# A minibinder against an FCP1 homology domain

The target is an FCP1 homology domain-containing protein from Candidatus Lambdaproteobacteria, possibly one domain of the full protein.

Target sequence: MKPTVLALDLEGTLFARQGRLIIPRPGLHDFLEFCFKQFERVVVYTLLSADSALMVVQSLVESGAAPKVFLEQFEYIEGPGGYKDLNSVENADEVWLVDDSPSVIHPEQRDRWIPIQSYRPPPQYSSFGETVAPIDSELSRVQSLLETRLLAK

Starting design: DRRRRRDGRFDFFGNPEAFRALLRRMKPFLPPAVLIRILRRLLRQNPRSPNAPIIRRALREAERAARRQ

The 69-residue binder has an N-terminal loop and three helices. Phenylalanines in the loop rest on the target's Arg17, Ile22, Ser52 and Met55. Helix 1 lies along the target helix bearing Asp51, Leu54, Met55 and Gln58, helix 2 covers the target's Leu71, Glu72 and Glu75, and helix 3 hydrogen-bonds to its Asp51.

All structures here, and all verdicts on whether binding rises, falls or holds, come from computation rather than measurement. Each variant is built on the running best and compared with it. Mutated positions belong to the binder, and their contact partners to the target.

## 1. Positions 25 and 26

Helix 1 receives phenylalanine in place of Arg25, which forms a salt bridge with Glu62, and isoleucine in place of Met26, which rests on Leu54 and Gln58. The pair is computed to be unfavorable and is dropped. No reliable pose emerges. Either the lost charge or the stiffer, branched isoleucine could be responsible.

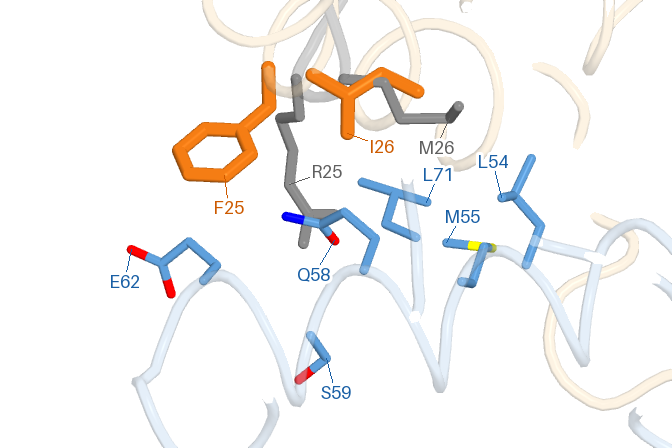
Phe25 and Ile26 near the target's Leu54, Gln58 and Glu62, with old side chains gray, new ones orange and target residues blue. Only one of the repeated predictions is pictured each time, with dashes for its possible hydrogen bonds; the discussion ignores those that don't recur across predictions.

## 2. Position 9

The loop takes glutamine in place of Arg9, which only grazes Leu48. The mutation is predicted to be harmless, but is not kept. Gln9 finds no lasting partner, while the binder's Arg5 gains a salt bridge with Asp100. The original contact probably contributes little.

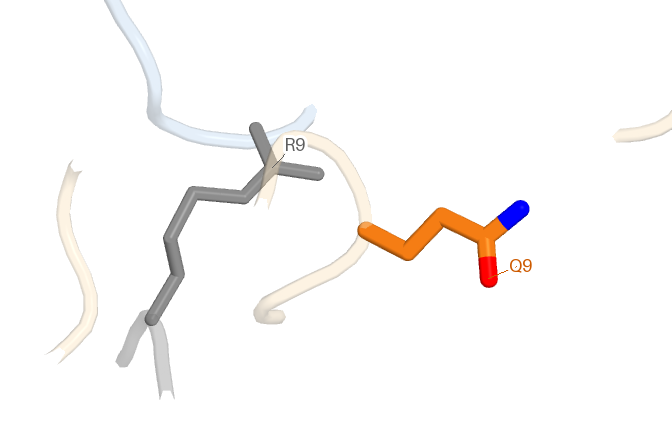
Glutamine in place of Arg9, with the old binder overlaid on the new pose and no target residue near enough to draw.

## 3. Position 9

Glutamate in place of Arg9 reverses the charge that brushes Leu48. The modelled interaction is essentially unchanged, and arginine stays. Glu9 makes no stable contact, and the binder loses Phe29's contact with Glu62 and Arg41's salt bridge with Glu75. Charge at position 9 seems to matter little.

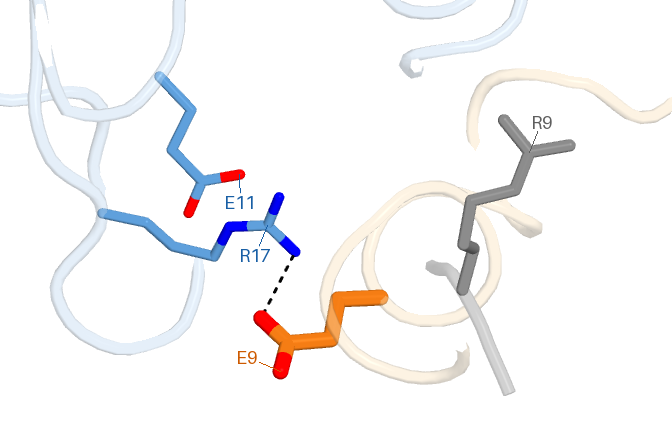
Glutamate in place of Arg9 near the target's Glu11 and Arg17, with the old binder overlaid on the new pose.

## 4. Positions 9 and 55

This variant has isoleucine in place of Arg9, beside Leu48, and glycine in place of Ile55, a helix 3 residue without a steady partner. The modelled interaction gets weaker, and both are discarded. The binder's placement becomes uncertain. Glycine may loosen the helix, though its effect is not isolated.

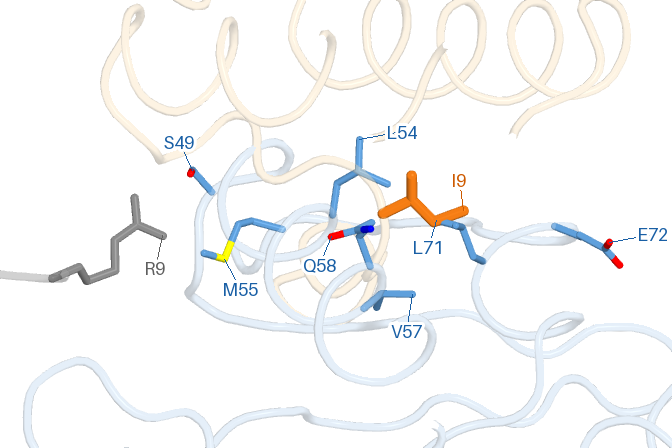
Isoleucine in place of Arg9, overlaid on the earlier pose, with the target's Ser49, Leu54 and Met55.

## 5. Position 13

The loop receives asparagine in place of Phe13, which lies against Ser52 and Met55. This is computed to be favorable and becomes the running best. The binder shifts: Asn13 lightly touches Ser49 and Asp51, and its Phe29 gains packing against Val61, Lys68 and Leu71. A smaller, polar residue may let the whole binder settle better.

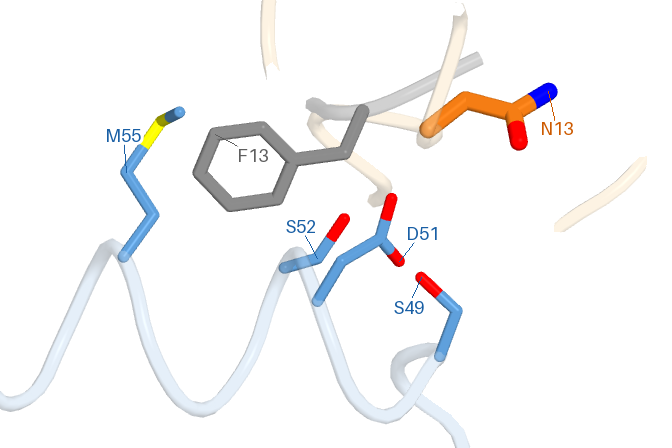
Asparagine in place of Phe13, with the target's Ser49, Asp51, Ser52 and Met55.

## 6. Position 55

Helix 3 takes lysine in place of Ile55, which has no lasting target contact. The modelled interaction gets much stronger, and the lysine is carried forward. Lys55 forms a salt bridge with Asp51. Its long, positively charged side chain apparently reaches a carboxylate that isoleucine cannot pair with.

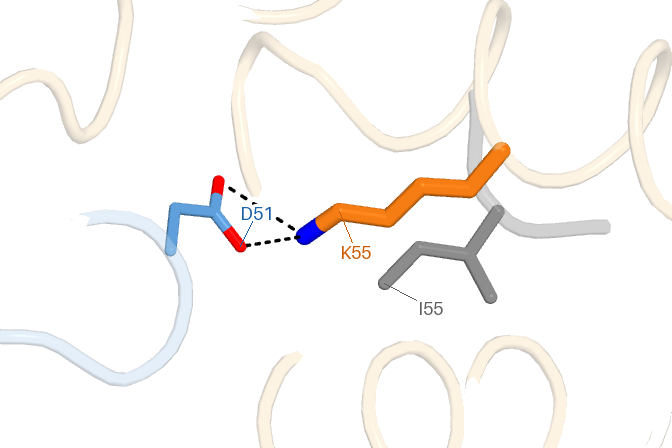
Lysine in place of Ile55, with the target's Asp51.

## 7. Positions 12 and 29

The mutations are tyrosine in place of Phe12 and aspartate in place of Phe29. Phe12 rests on Met55 and Phe29 on Lys68, and their backbones hydrogen-bond to Ser52 and Lys68 respectively. Together they are predicted to be helpful, and both join the running best. Tyr12 preserves the old contacts and adds packing on Asp51, while Asp29 has no steady partner. The broader loop contact may outweigh that loss, but neither mutation is tested alone.

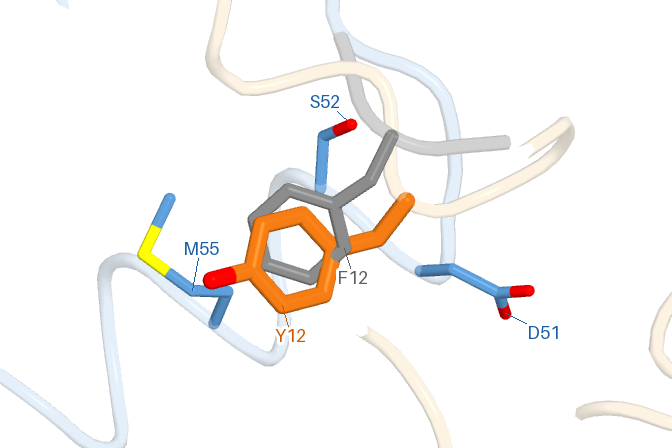
Tyrosine in place of Phe12, with the target's Asp51, Ser52 and Met55.

## 8. Position 42

Helix 2 receives glutamine in place of Leu42, which sits against Ala50. The mutation is computed to be strongly unfavorable and is rejected. No dependable binding arrangement remains. A polar amide probably suits this nonpolar contact poorly, and may also disturb the binder's own packing.

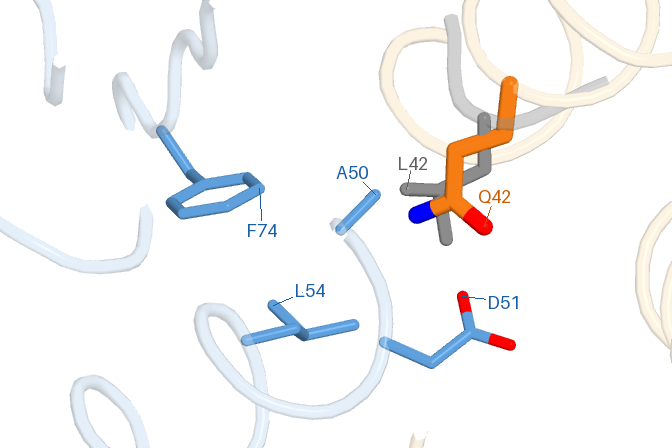
Glutamine in place of Leu42, overlaid on the earlier pose, with the target's Ala50, Asp51, Leu54 and Phe74.

## 9. Positions 19 and 22

Helix 1 has leucine in place of Phe19, which lies on Asp51, and isoleucine in place of Leu22, which contacts Leu54, Met55 and Gln58. The modelled interaction gets much weaker, so neither is kept. The complex cannot be placed with confidence. Both residues remain hydrophobic, suggesting that shape matters here too.

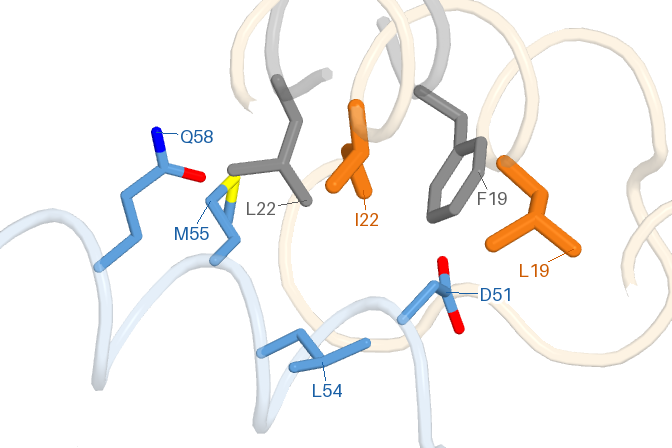
Leu19 and Ile22, with the target's Asp51, Leu54, Met55 and Gln58.

## 10. Position 45

Alanine in place of Gln45 removes a helix 2 side chain that hydrogen-bonds to the backbone of Tyr76. Predicted binding is about level, and glutamine stays. Ala45 packs against Tyr76, while the binder's Asn13 loses touch with Ser49. The hydrogen bond appears dispensable, perhaps because packing replaces it.

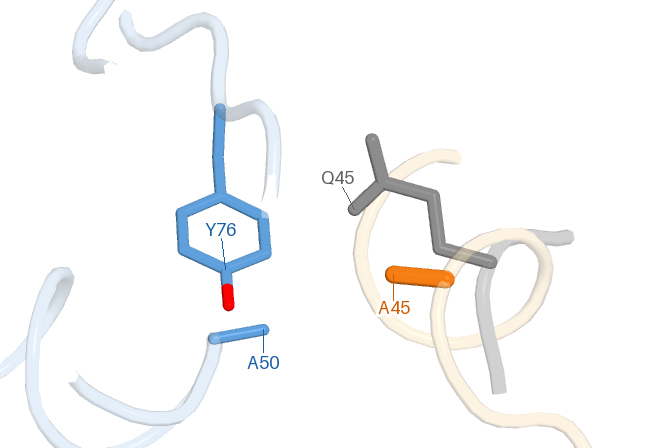
Alanine in place of Gln45, with the target's Ala50 and Tyr76.

## 11. Positions 19 and 33

This variant combines leucine in place of Phe19, over Asp51, with glutamate in place of Ala33, a helix 2 residue lacking a stable partner. It is predicted to be harmful and is set aside. Leu19 still touches Asp51 and Glu33 finds no partner, but the binder's Ile38 and Leu42 lose contact with Leu54 and Ala50 respectively. Either mutation might unseat helix 2.

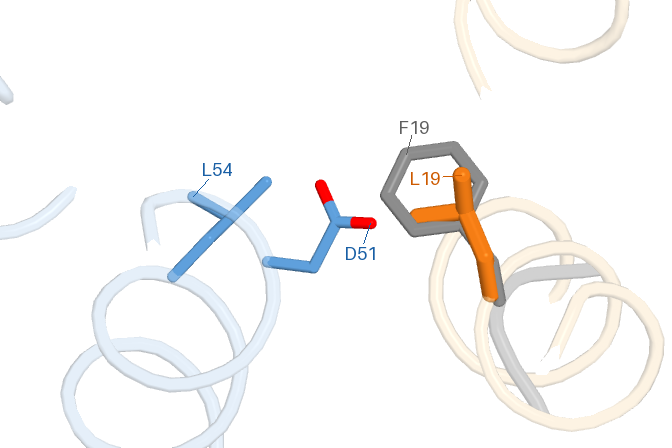
Leucine in place of Phe19, with the target's Asp51 and Leu54.

## 12. Positions 25 and 34

Glutamine in place of Arg25, the partner of Glu62, accompanies arginine in place of Val34, which rests on Glu72 from helix 2. The combination is computed to be highly unfavorable and is dropped. Its pose is unresolved. The lost salt bridge and crowding by the new arginine are both plausible causes.

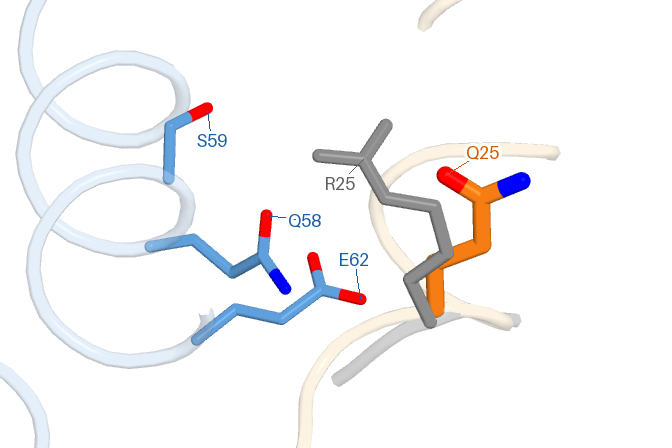
Glutamine in place of Arg25, with the target's Gln58, Ser59 and Glu62.

## 13. Position 2

The loop takes leucine in place of Arg2, which now forms a salt bridge with Asp100. The modelled interaction gets weaker, and arginine stays. Leu2 merely skims Arg17. Losing the charge pair may contribute, although one substitution cannot show that it is required.

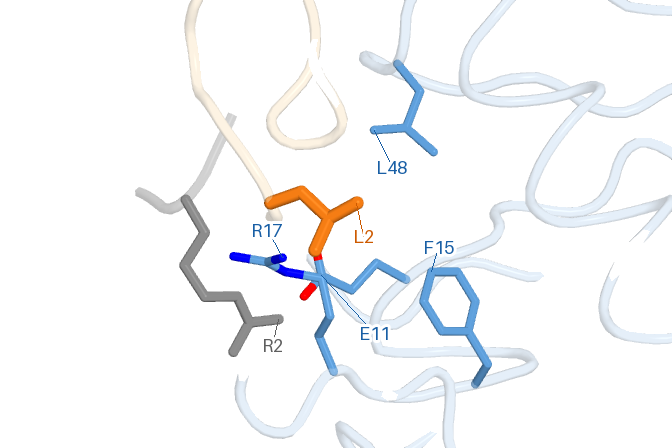
Leucine in place of Arg2 near the target's Glu11, Phe15, Arg17 and Leu48, with the old binder overlaid on the new pose.

## 14. Positions 10 and 55

Here glycine in place of Phe10 comes with alanine in place of Lys55, the partner of Asp51. Phe10 nestles among Phe15, Arg17, Ile22, Met55 and Val56, and its backbone hydrogen-bonds to Ser52. The pair is predicted to be very harmful and is rejected. The binder shifts, and neither new residue holds a contact. Its Tyr12 also loses Asp51 and Ser52, and its Asn13 loses Ser49. Removing an aromatic anchor and a salt bridge together probably unmoors the loop.

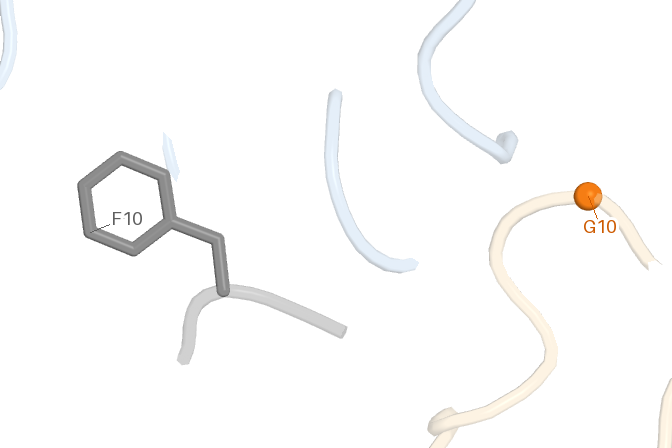
Glycine in place of Phe10, with the old binder overlaid on the new pose and no target residue near enough to draw.

## 15. Position 19

Helix 1 receives alanine in place of Phe19, which lies against Asp51. The modelled interaction gets far weaker, and phenylalanine stays. No trustworthy pose is found. Taken with the leucine variants, this suggests that the large ring supports the interface, the binder's fold or both.

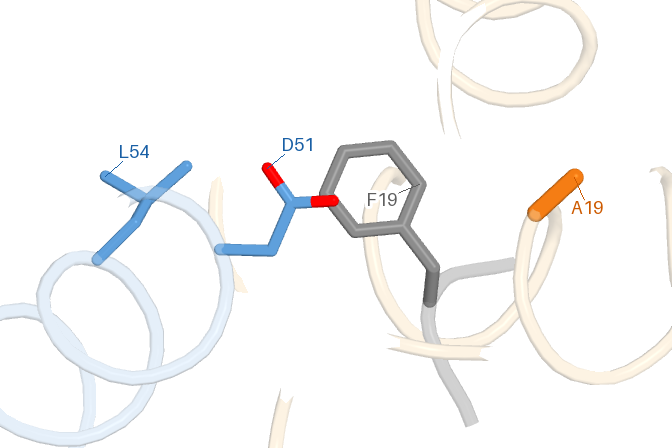
Alanine in place of Phe19, overlaid on the earlier pose, with the target's Asp51 and Leu54.

## 16. Positions 7 and 25

The variant carries asparagine in place of Asp7, a loop residue with no steady contact, and asparagine in place of Arg25, which pairs with Glu62. This is computed to be strongly unfavorable, and both are discarded. The binding geometry is uncertain. Every variant lacking Arg25 fares poorly, which implicates its salt bridge, though each carries another mutation.

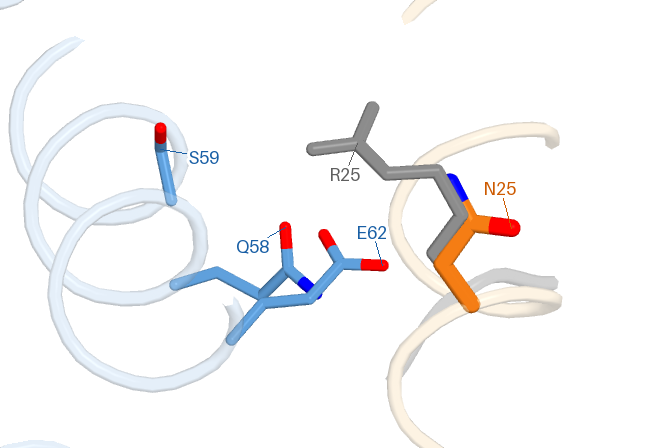
Asparagine in place of Arg25, with the target's Gln58, Ser59 and Glu62.

## 17. Positions 8 and 41

Tyrosine in place of Gly8, a loop residue without a lasting partner, accompanies tyrosine in place of Arg41, which lies against Glu75 from helix 2. The pair is predicted to be very harmful and is not kept. No convincing pose results. A ring might restrict the loop, or serve less well than arginine beside glutamate.

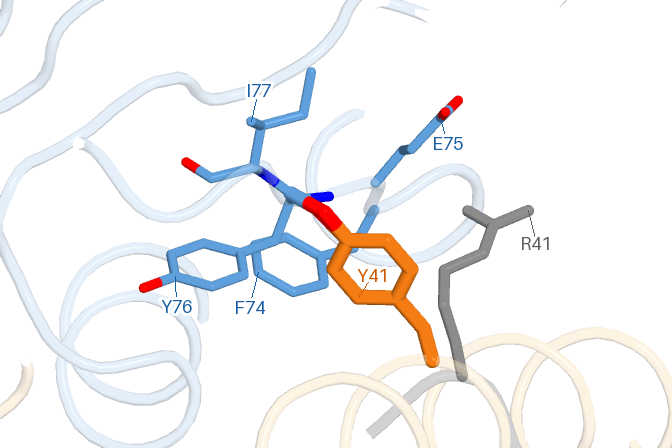
Tyrosine in place of Arg41, with the target's Phe74, Glu75, Tyr76 and Ile77.

## 18. Positions 2 and 9

The loop takes tyrosine in place of Arg2, the partner of Asp100, and alanine in place of Arg9, which now rests on Arg20 and hydrogen-bonds to the backbone of Gly19. The modelled interaction gets stronger, and this becomes the running best. Tyr2 has no stable partner, while Ala9's backbone hydrogen-bonds to Arg20. The binder's Asp7 gains packing on Ser49 and its Phe10 on Arg20, though its Leu42 leaves Ala50. The loop may fit more closely, but neither mutation can be credited alone. The Asp100 salt bridge is evidently not essential.

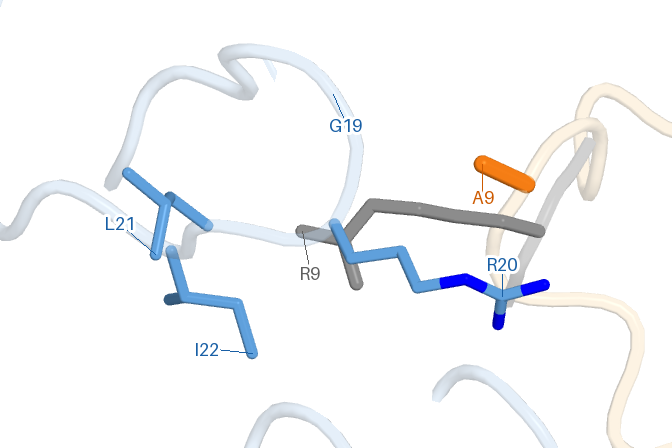
Alanine in place of Arg9, with the target's Gly19, Arg20, Leu21 and Ile22.

## What the target wants

The overall best is variant 18, which differs from the start by Tyr2, Ala9, Tyr12, Asn13, Asp29 and Lys55. Its interface is confidently modelled, and its predicted binding is far stronger.

Final design: DYRRRRDGAFDYNGNPEAFRALLRRMKPDLPPAVLIRILRRLLRQNPRSPNAPIKRRALREAERAARRQ

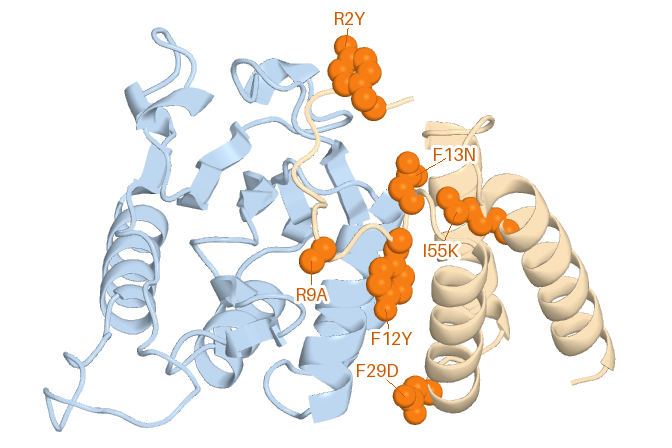
The final complex, with the target pale blue, the binder pale orange and side chains that differ from the start as orange spheres.

The predictions favor a binder that surrounds the target's Asp51, with lysine at 55 for a salt bridge and aromatic rings at 12 and 19. They also favor small, polar asparagine over phenylalanine at 13, and nonpolar leucine at 42. Less directly, since the evidence comes from paired mutations, they support phenylalanine at 10 in the patch around the target's Phe15, Ile22 and Val56. The same holds for Leu22 and Met26 against the target's Leu54 and Gln58, and Arg25 opposite its Glu62.

Binder positions 9 and 45 appear tolerant, and Phe29 is replaceable alongside Tyr12. The predictions argue against shrinking Phe19, making position 42 polar, putting leucine at 2, or removing the charges facing the target's Asp51 and Glu62.